A histidine on a short helix near the N-terminus marks the site considered here, which continues across several strands to an exposed loop. The target is a DUF4258 domain-containing protein from Candidatus Thorarchaeota, possibly a single domain of it, and the binder is an antibody Fv. Nothing is measured in a laboratory: the structures are predicted, and each effect is judged by how the model rates the interface.

Target sequence: MIIFTKHALERMKQRAITRDEVIQVLSTSKERMTDSLGHSSAQMDSNGKILRVFFVEQDGNIVVITAYRTSKIKYRKT

Starting design: VH: EVQLVESGGGLVQPGGSLRLSCAASGFTISSNYIHWVRQAPGKGLEWVASILLEIGRTSYADSVKGRFTISADTSKNTAYLQMNSLRAEDTAVYYCARNDIDGIPYYRLAFDYWGQGTLVTVSS VL: DIQMTQSPSSLSASVGDRVTITCRASQSISNLLAWYQQKPGKAPKLLIYSASILQSGVPSRFSGSRSGTDFTLTISSLQPEDFATYYCQQSYSLPWTFGQGTKVEIK

In silico complex, binder last:
Amino acid sequence: MIIFTKHALERMKQRAITRDEVIQVLSTSKERMTDSLGHSSAQMDSNGKILRVFFVEQDGNIVVITAYRTSKIKYRKT
Amino acid sequence: EVQLVESGGGLVQPGGSLRLSCAASGFTISSNYIHWVRQAPGKGLEWVASILLEIGRTSYADSVKGRFTISADTSKNTAYLQMNSLRAEDTAVYYCARNDIDGIPYYRLAFDYWGQGTLVTVSS
Amino acid sequence: DIQMTQSPSSLSASVGDRVTITCRASQSISNLLAWYQQKPGKAPKLLIYSASILQSGVPSRFSGSRSGTDFTLTISSLQPEDFATYYCQQSYSLPWTFGQGTKVEIK
Repeated sequence: MIIFTKHALERMKQRAITRDEVIQVLSTSKERMTDSLGHSSAQMDSNGKILRVFFVEQDGNIVVITAYRTSKIKYRKT
Repeated sequence: EVQLVESGGGLVQPGGSLRLSCAASGFTISSNYIHWVRQAPGKGLEWVASILLEIGRTSYADSVKGRFTISADTSKNTAYLQMNSLRAEDTAVYYCARNDIDGIPYYRLAFDYWGQGTLVTVSS
Repeated sequence: DIQMTQSPSSLSASVGDRVTITCRASQSISNLLAWYQQKPGKAPKLLIYSASILQSGVPSRFSGSRSGTDFTLTISSLQPEDFATYYCQQSYSLPWTFGQGTKVEIK
């Protein structure tokens, strides 16, 4: 199940990002990165931009924390 | 304007308890990470605990697990650190600090605002 | 746990000097390193995040760089308000850890 936090919905509204776009990123992206606080990210190219979704996996659910568009990911080398 | 104000420090005997408060203004505490970071007198900095209340997520340093509990109250826009079974080595200035949730996806995994700190002294 | 080793532990410098402080991680931490300034009796202040990105409102004389697991904070021309203790901090894995600090003193 995909759950959206109040913060996520607020930012998605401000950024004109739909629930369907987020669900598509989460269902089609296989590439996941996790940070030191246990957050995961998934992304998909869309019309020269990247739609990026920031979430946690918790109690069998995906909890979306935020989503945003960027021209490219601020890279960090692994 | 973002501000964090700690309170609740004091002198306590070993084995005692204290509750620290971190009152936030200028942002919603429940949707951001709040951390406690401590500094023993004349020493460096040590991360203690973190909370993101909106998703119920907490983390603790091994040195405080089982003794300290981080929490927050949305109605007061305040985070707390309940410290039980205090030891002499817990003596420190305790800071609360913020990770801006909007910065974390851009790899801003740093503490952008800190409170002034509150001193906890554990001594017989 | 990831150890962060700063050098030097202290240094003396004059106003106008170029100051370099180094921080070495015990393993790769990518660019997930921050630098803080702390004056006596005050909270730390964020200077640089992601190894090299200057925090808003921080003077441009501060800069950071990375070479592998070695990180450098540079103050290009030391000012009177820059006499403080400086800490690095990794945010690559919990527990997040700090270097032991570098005290910059007036010569």

Numbering is sequential along each chain, and binder residues carry the prefix VH or VL. In the starting design, VH loops meet the target helix at H7 and R11 and cover the strands around F54, while both chains reach the target loop at S36 and L37. Each mutant is made from the best design so far, called the baseline.

VL N31Q lengthens an amide side chain in CDR-L1 that has no stable contact with the target. The mutant scores level with the baseline and is not kept. The glutamine finds no steady partner either, which probably explains the indifference, although VH R57 gains a hydrogen bond to the backbone of target G38.

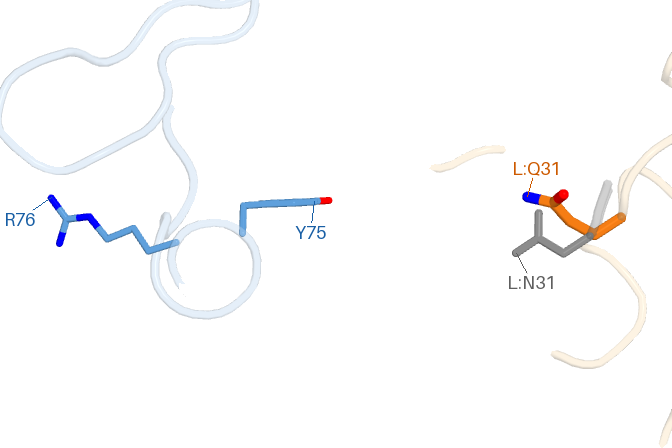
VL N31Q is shown with target Y75 and R76, with the old side chain in gray, the new one in orange and target residues in blue. Throughout, dashed lines are the polar contacts of just the one model drawn; a bond that most other predictions lack is treated as absent in the text.

VH Y33F removes the hydroxyl from a CDR-H1 tyrosine that lies against target L37 and H39 and hydrogen-bonds to the latter. The modelled interaction gets weaker, so the tyrosine stays. The mutant cannot be placed on the target with confidence. Since the ring is preserved, the hydroxyl and its bond to target H39 are the likely missing ingredient.

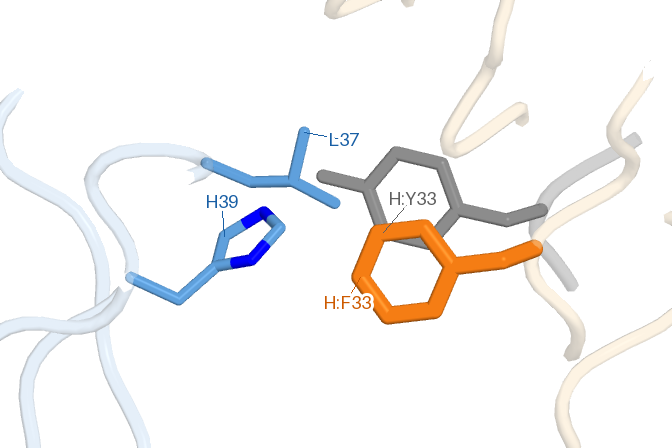
VH Y33F is shown with target L37 and H39.

In CDR-H3, VH P105V replaces a proline that rests on target F54 and Y68 and forms a backbone hydrogen bond with target R52. This mutant underperforms in silico and is set aside. Valine only grazes the aromatic rings, and VH R57 loses its hydrogen bond to target Q58. Proline probably offers both a compact surface for those rings and a backbone constraint that holds the loop against them.

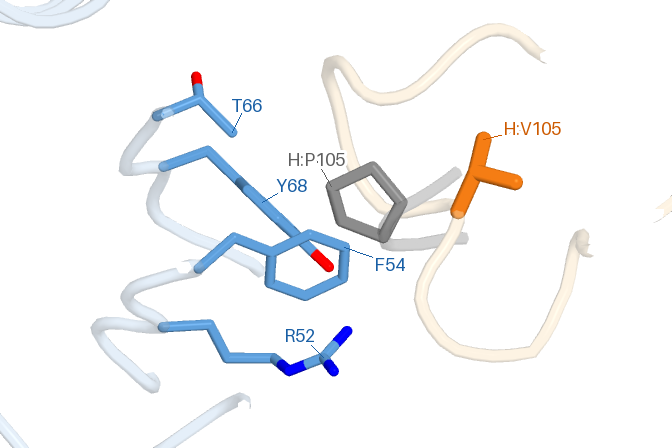
VH P105V appears alongside target R52, F54, T66 and Y68.

VH I104L/Y106H/L109R comes together with VL S91A. Beforehand, VH I104 contacts target F54, VH Y106 contacts target Y68, VH L109 just brushes target D35 and S36, and the backbone of VL S91 in CDR-L3 hydrogen-bonds to target S36. The combination scores above the starting design and becomes the baseline.

VH L104 and H106 keep their predecessors' partners, whereas VH R109 forms a salt bridge with target D35 and leans on target L37. VL A91 has no lasting contact. The pose shifts, bringing VL Y92 against target S36, with a backbone hydrogen bond, and VL L94 against target L37. In exchange, VH Y33 leaves target L37, and hydrogen bonds are lost from VH E54 to the target K6 backbone and from VL W96 to target S36. Pairing an arginine with the target aspartate is a plausible source of the gain, but no substitution is tested alone.

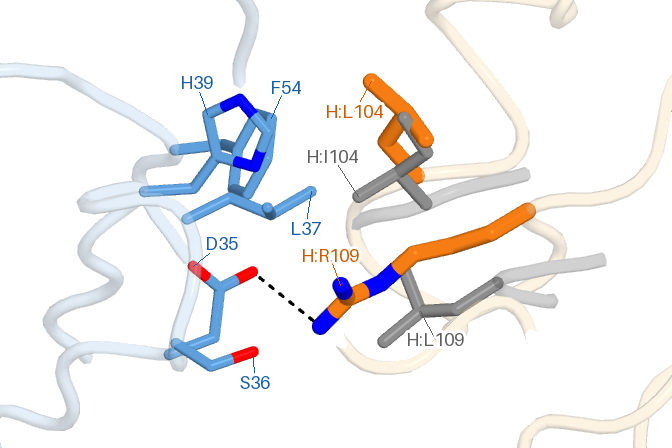
VH L109R and I104L are shown with target D35, S36, L37, H39 and F54.

VH S31R puts a long, cationic side chain in place of a CDR-H1 serine that sits against target H7. The result falls far below the baseline and is discarded. No reliable pose emerges. Arginine may be too large for this close approach to the helix, or may be repelled by target K6 and R11.

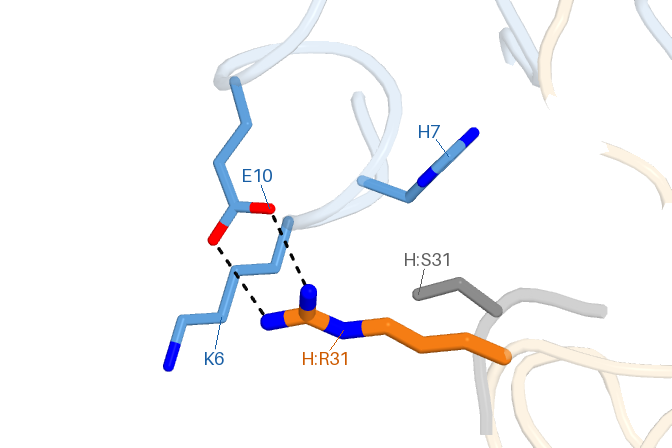
VH S31R is drawn with target K6, H7 and E10.

VH S31K/Y33F/R57D/D102K spans all the VH CDRs. In the baseline, VH S31 touches target H7, VH Y33 contacts and hydrogen-bonds to target H39, and VH R57 hydrogen-bonds to target H39 and the L37 backbone. VH D102 hydrogen-bonds to target H7 and lies against target R11 in a salt bridge. The modelled interaction becomes much weaker, and the baseline stands. Without a trustworthy pose the cause cannot be assigned, though a lysine facing target R11 should be unfavorable, and the changes at VH 31 and 33 echo earlier losses.

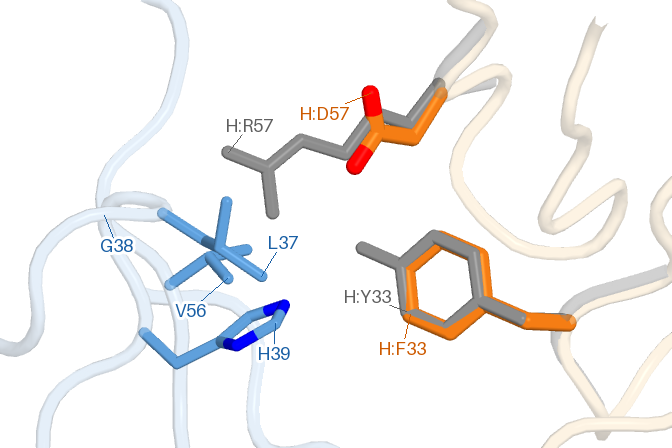
VH R57D and Y33F are laid onto the baseline pose, with target L37, G38, H39 and V56.

VH Y33I/D102N/Y107F/R109P alters the tyrosine that meets target H39, the aspartate that meets target H7 and R11, and the arginine that meets target D35 and L37. VH Y107 has no persistent contact. In silico this mutant underperforms by a wide margin, and it is dropped. The model finds no convincing placement, perhaps because polar links to the helix, strand and loop regions are disturbed at once.

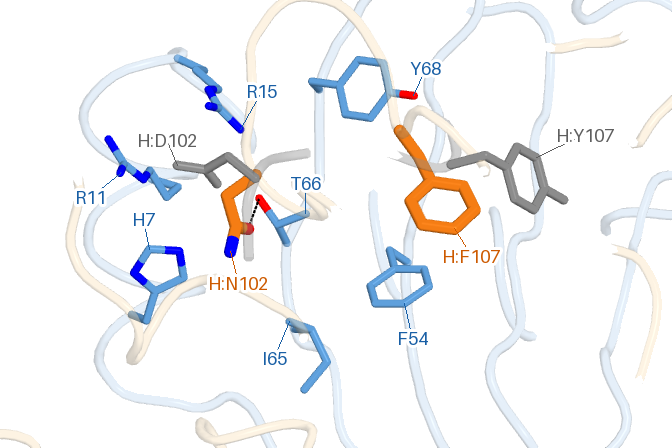
VH D102N and Y107F appear with target residues including H7, R11, F54 and Y68.

VL S93A trims a CDR-L3 serine that only skims target S36 and L37. The modelled interaction is essentially unchanged, as is the baseline. Alanine still brushes target L37, and VH D102 loses its close packing against target R11. The serine hydroxyl appears to contribute little.

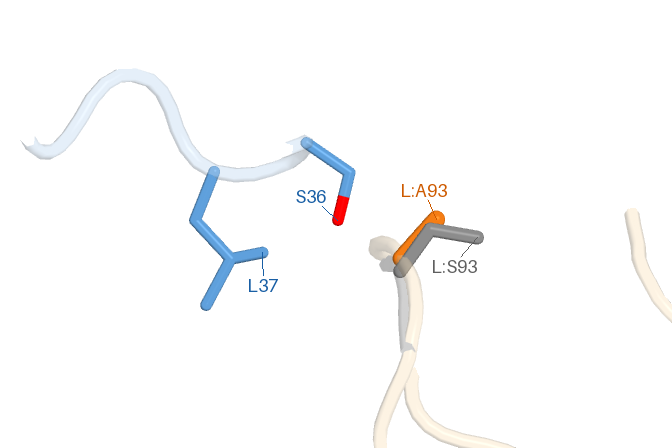
VL S93A is shown with target S36 and L37.

VH E54I/P105D is combined with VL Y92L/S93R. VH E54, in CDR-H2, contacts target T5 and hydrogen-bonds to it and to the H7 backbone, while VH P105 engages target R52, F54 and Y68. VL Y92 holds target S36, and VL S93 lightly touches the same loop. The mutant scores far below the baseline and is not carried forward.

In a shifted pose, VH I54 touches target T5 and H7 without hydrogen bonds, and VH D105 contacts and hydrogen-bonds to target Y68 but leaves F54 and R52. VL L92 scarcely reaches target D35 and S36, while VL R93 settles against target S36. New hydrogen bonds join VH D102 to target T66 and VH H106 to target R52, and VH Y107 meets target Y75. However, VH I55 parts from target I65, and VH H106 from target Y68. The new contacts seemingly cannot replace the old, among them a glutamate well suited to the exposed backbone amides at the start of a helix, but individual effects remain unresolved.

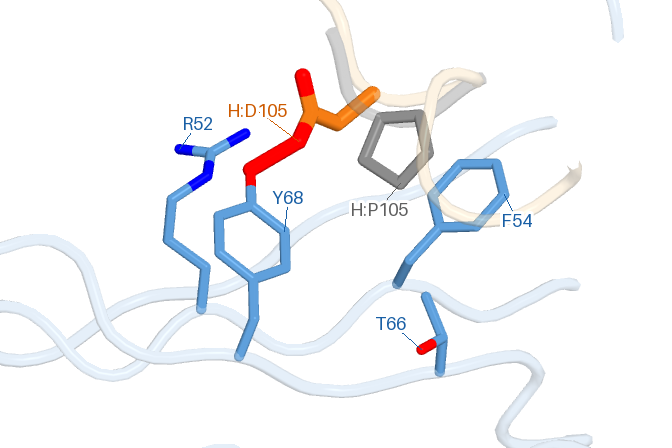
VH P105D is drawn with target R52, F54, T66 and Y68.

VH D102N, on its own, neutralizes the CDR-H3 aspartate that hydrogen-bonds to target H7 and pairs with target R11. The modelled interaction weakens sharply, and the aspartate is retained. The mutant has no dependable pose. Because asparagine is nearly the same size and can still form hydrogen bonds, the negative charge facing target R11 is probably what matters.

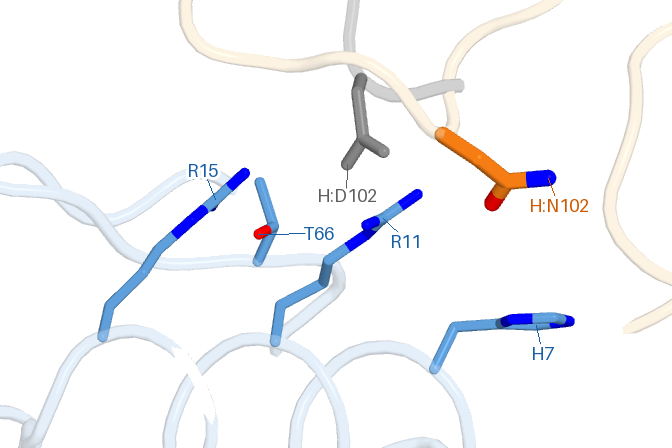
VH D102N is shown with target H7, R11, R15 and T66.

VH Y33H/D102P/Y107R/R109H revisits the partners of target H39, of H7 and R11, and of D35 and L37, along with the unengaged VH Y107. It scores far below the baseline, which is kept. Its placement is too uncertain for contacts to be read. Losing the charge at VH 102 could suffice, given the asparagine result, although the other substitutions may add to the loss.

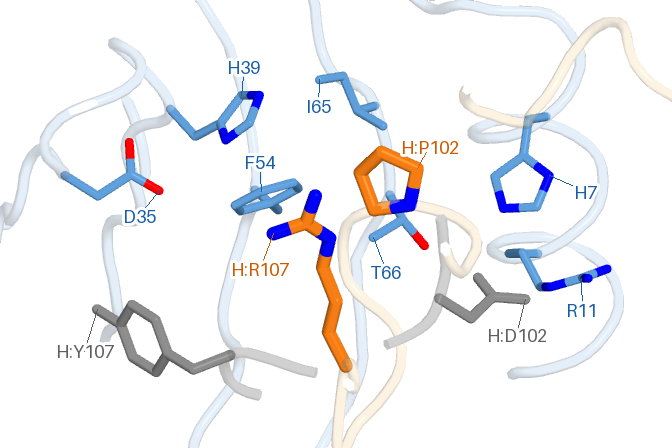
VH D102P and Y107R are laid onto the baseline pose, with target residues including H7, R11, D35 and H39.

VH N99L exchanges an asparagine at the base of CDR-H3, with no steady hold on the target, for a hydrophobic residue of similar size. The mutant outperforms the baseline in silico and replaces it. Leucine makes no stable target contact either. Elsewhere, VH R109 gains a hydrogen bond to target S36, while packing is lost between VH D102 and target R11 and between VL L94 and target L37. These contacts do not clearly explain the gain, which may reflect better internal support for the loop.

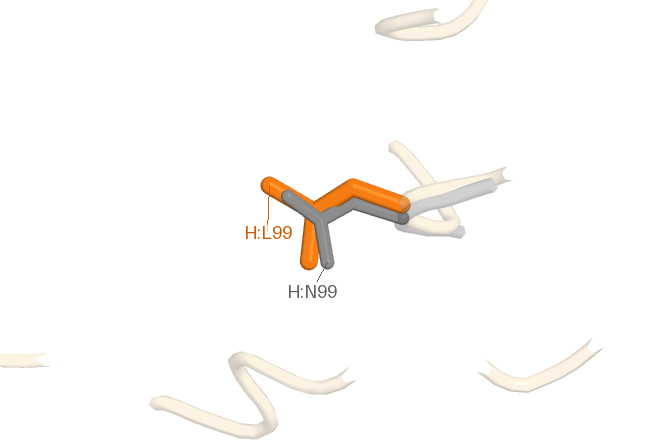
VH N99L is shown with no target residue near enough to draw.

VH S31R is now made on the baseline carrying VH L99, where the serine still rests against target H7. Once more the modelled interaction gets much weaker, and the serine stays. The absence of a credible pose in both backgrounds suggests a local problem of bulk or charge.

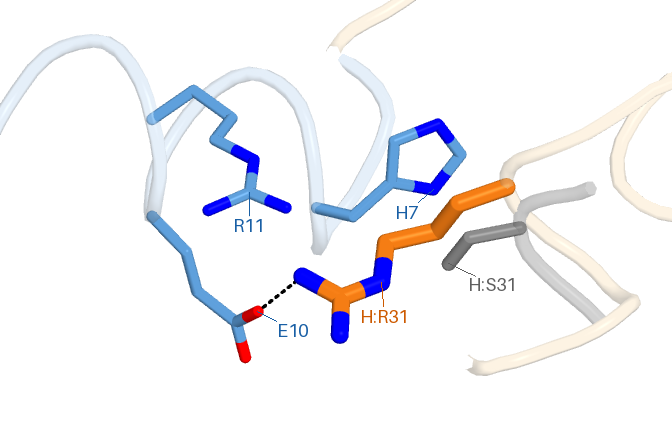
VH S31R appears with target H7, E10 and R11.

VL Y92H changes a CDR-L3 tyrosine that lies against target S36 and hydrogen-bonds to it through its own backbone. The mutant performs on a par with the baseline in silico and is not adopted. Histidine preserves both interactions, presumably because the bond needs no particular side chain and a smaller ring covers the serine adequately.

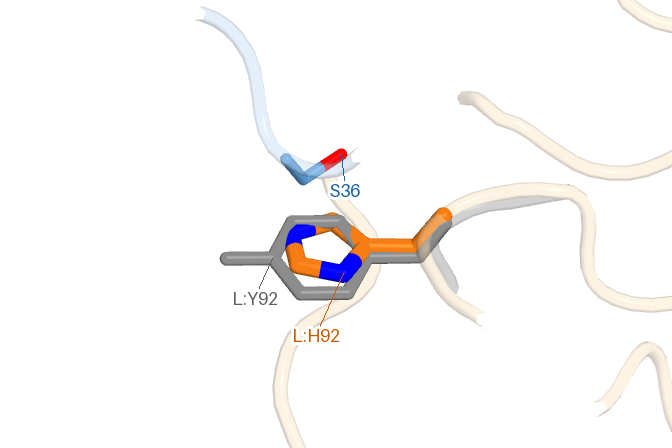
VL Y92H is shown with target S36.

VH L104V shortens the CDR-H3 leucine that contacts target F54. This mutant scores below the baseline, so leucine remains. Valine still meets target F54 and adds target H39, so the contacts alone do not account for the decline. Since isoleucine also reached target F54 earlier, a larger aliphatic group may simply fill the space better.

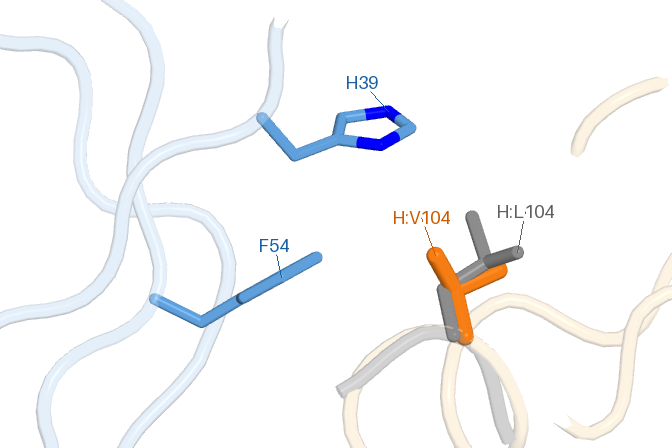
VH L104V is drawn with target H39 and F54.

The best design overall carries VH N99L/I104L/Y106H/L109R and VL S91A. It scores far above the starting design, and its interface is predicted with moderate confidence.

Final design: VH: EVQLVESGGGLVQPGGSLRLSCAASGFTISSNYIHWVRQAPGKGLEWVASILLEIGRTSYADSVKGRFTISADTSKNTAYLQMNSLRAEDTAVYYCARLDIDGLPHYRRAFDYWGQGTLVTVSS VL: DIQMTQSPSSLSASVGDRVTITCRASQSISNLLAWYQQKPGKAPKLLIYSASILQSGVPSRFSGSRSGTDFTLTISSLQPEDFATYYCQQAYSLPWTFGQGTKVEIK

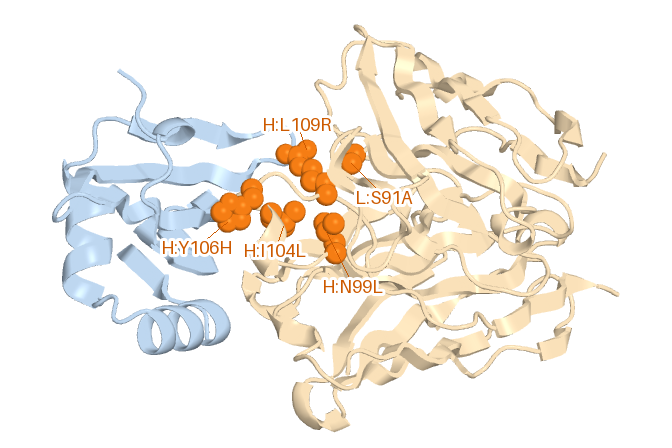
The final complex is shown with the target in pale blue, the binder in pale orange and the side chains that differ from the start as orange spheres.

At the target helix, the predictions favor an aspartate at VH 102 for target R11 and H7, and a small residue, serine, at VH 31. A glutamate at VH 54 suits the start of that helix, although it is changed only in combination. Across the strands, they favor tyrosine with its hydroxyl at VH 33 for target H39, leucine over valine at VH 104 for target F54, and proline at VH 105 for target F54 and Y68. Near the target loop, arginine at VH 109 complements D35, with the caveat that it arrives among other substitutions, and leucine at VH 99 seems to help indirectly. VL 31, 92 and 93 tolerate the modest changes tried. The changes to avoid, on this computed evidence, are removing the charge at VH 102, placing arginine at VH 31, dropping the hydroxyl at VH 33, and putting valine at VH 104 or 105.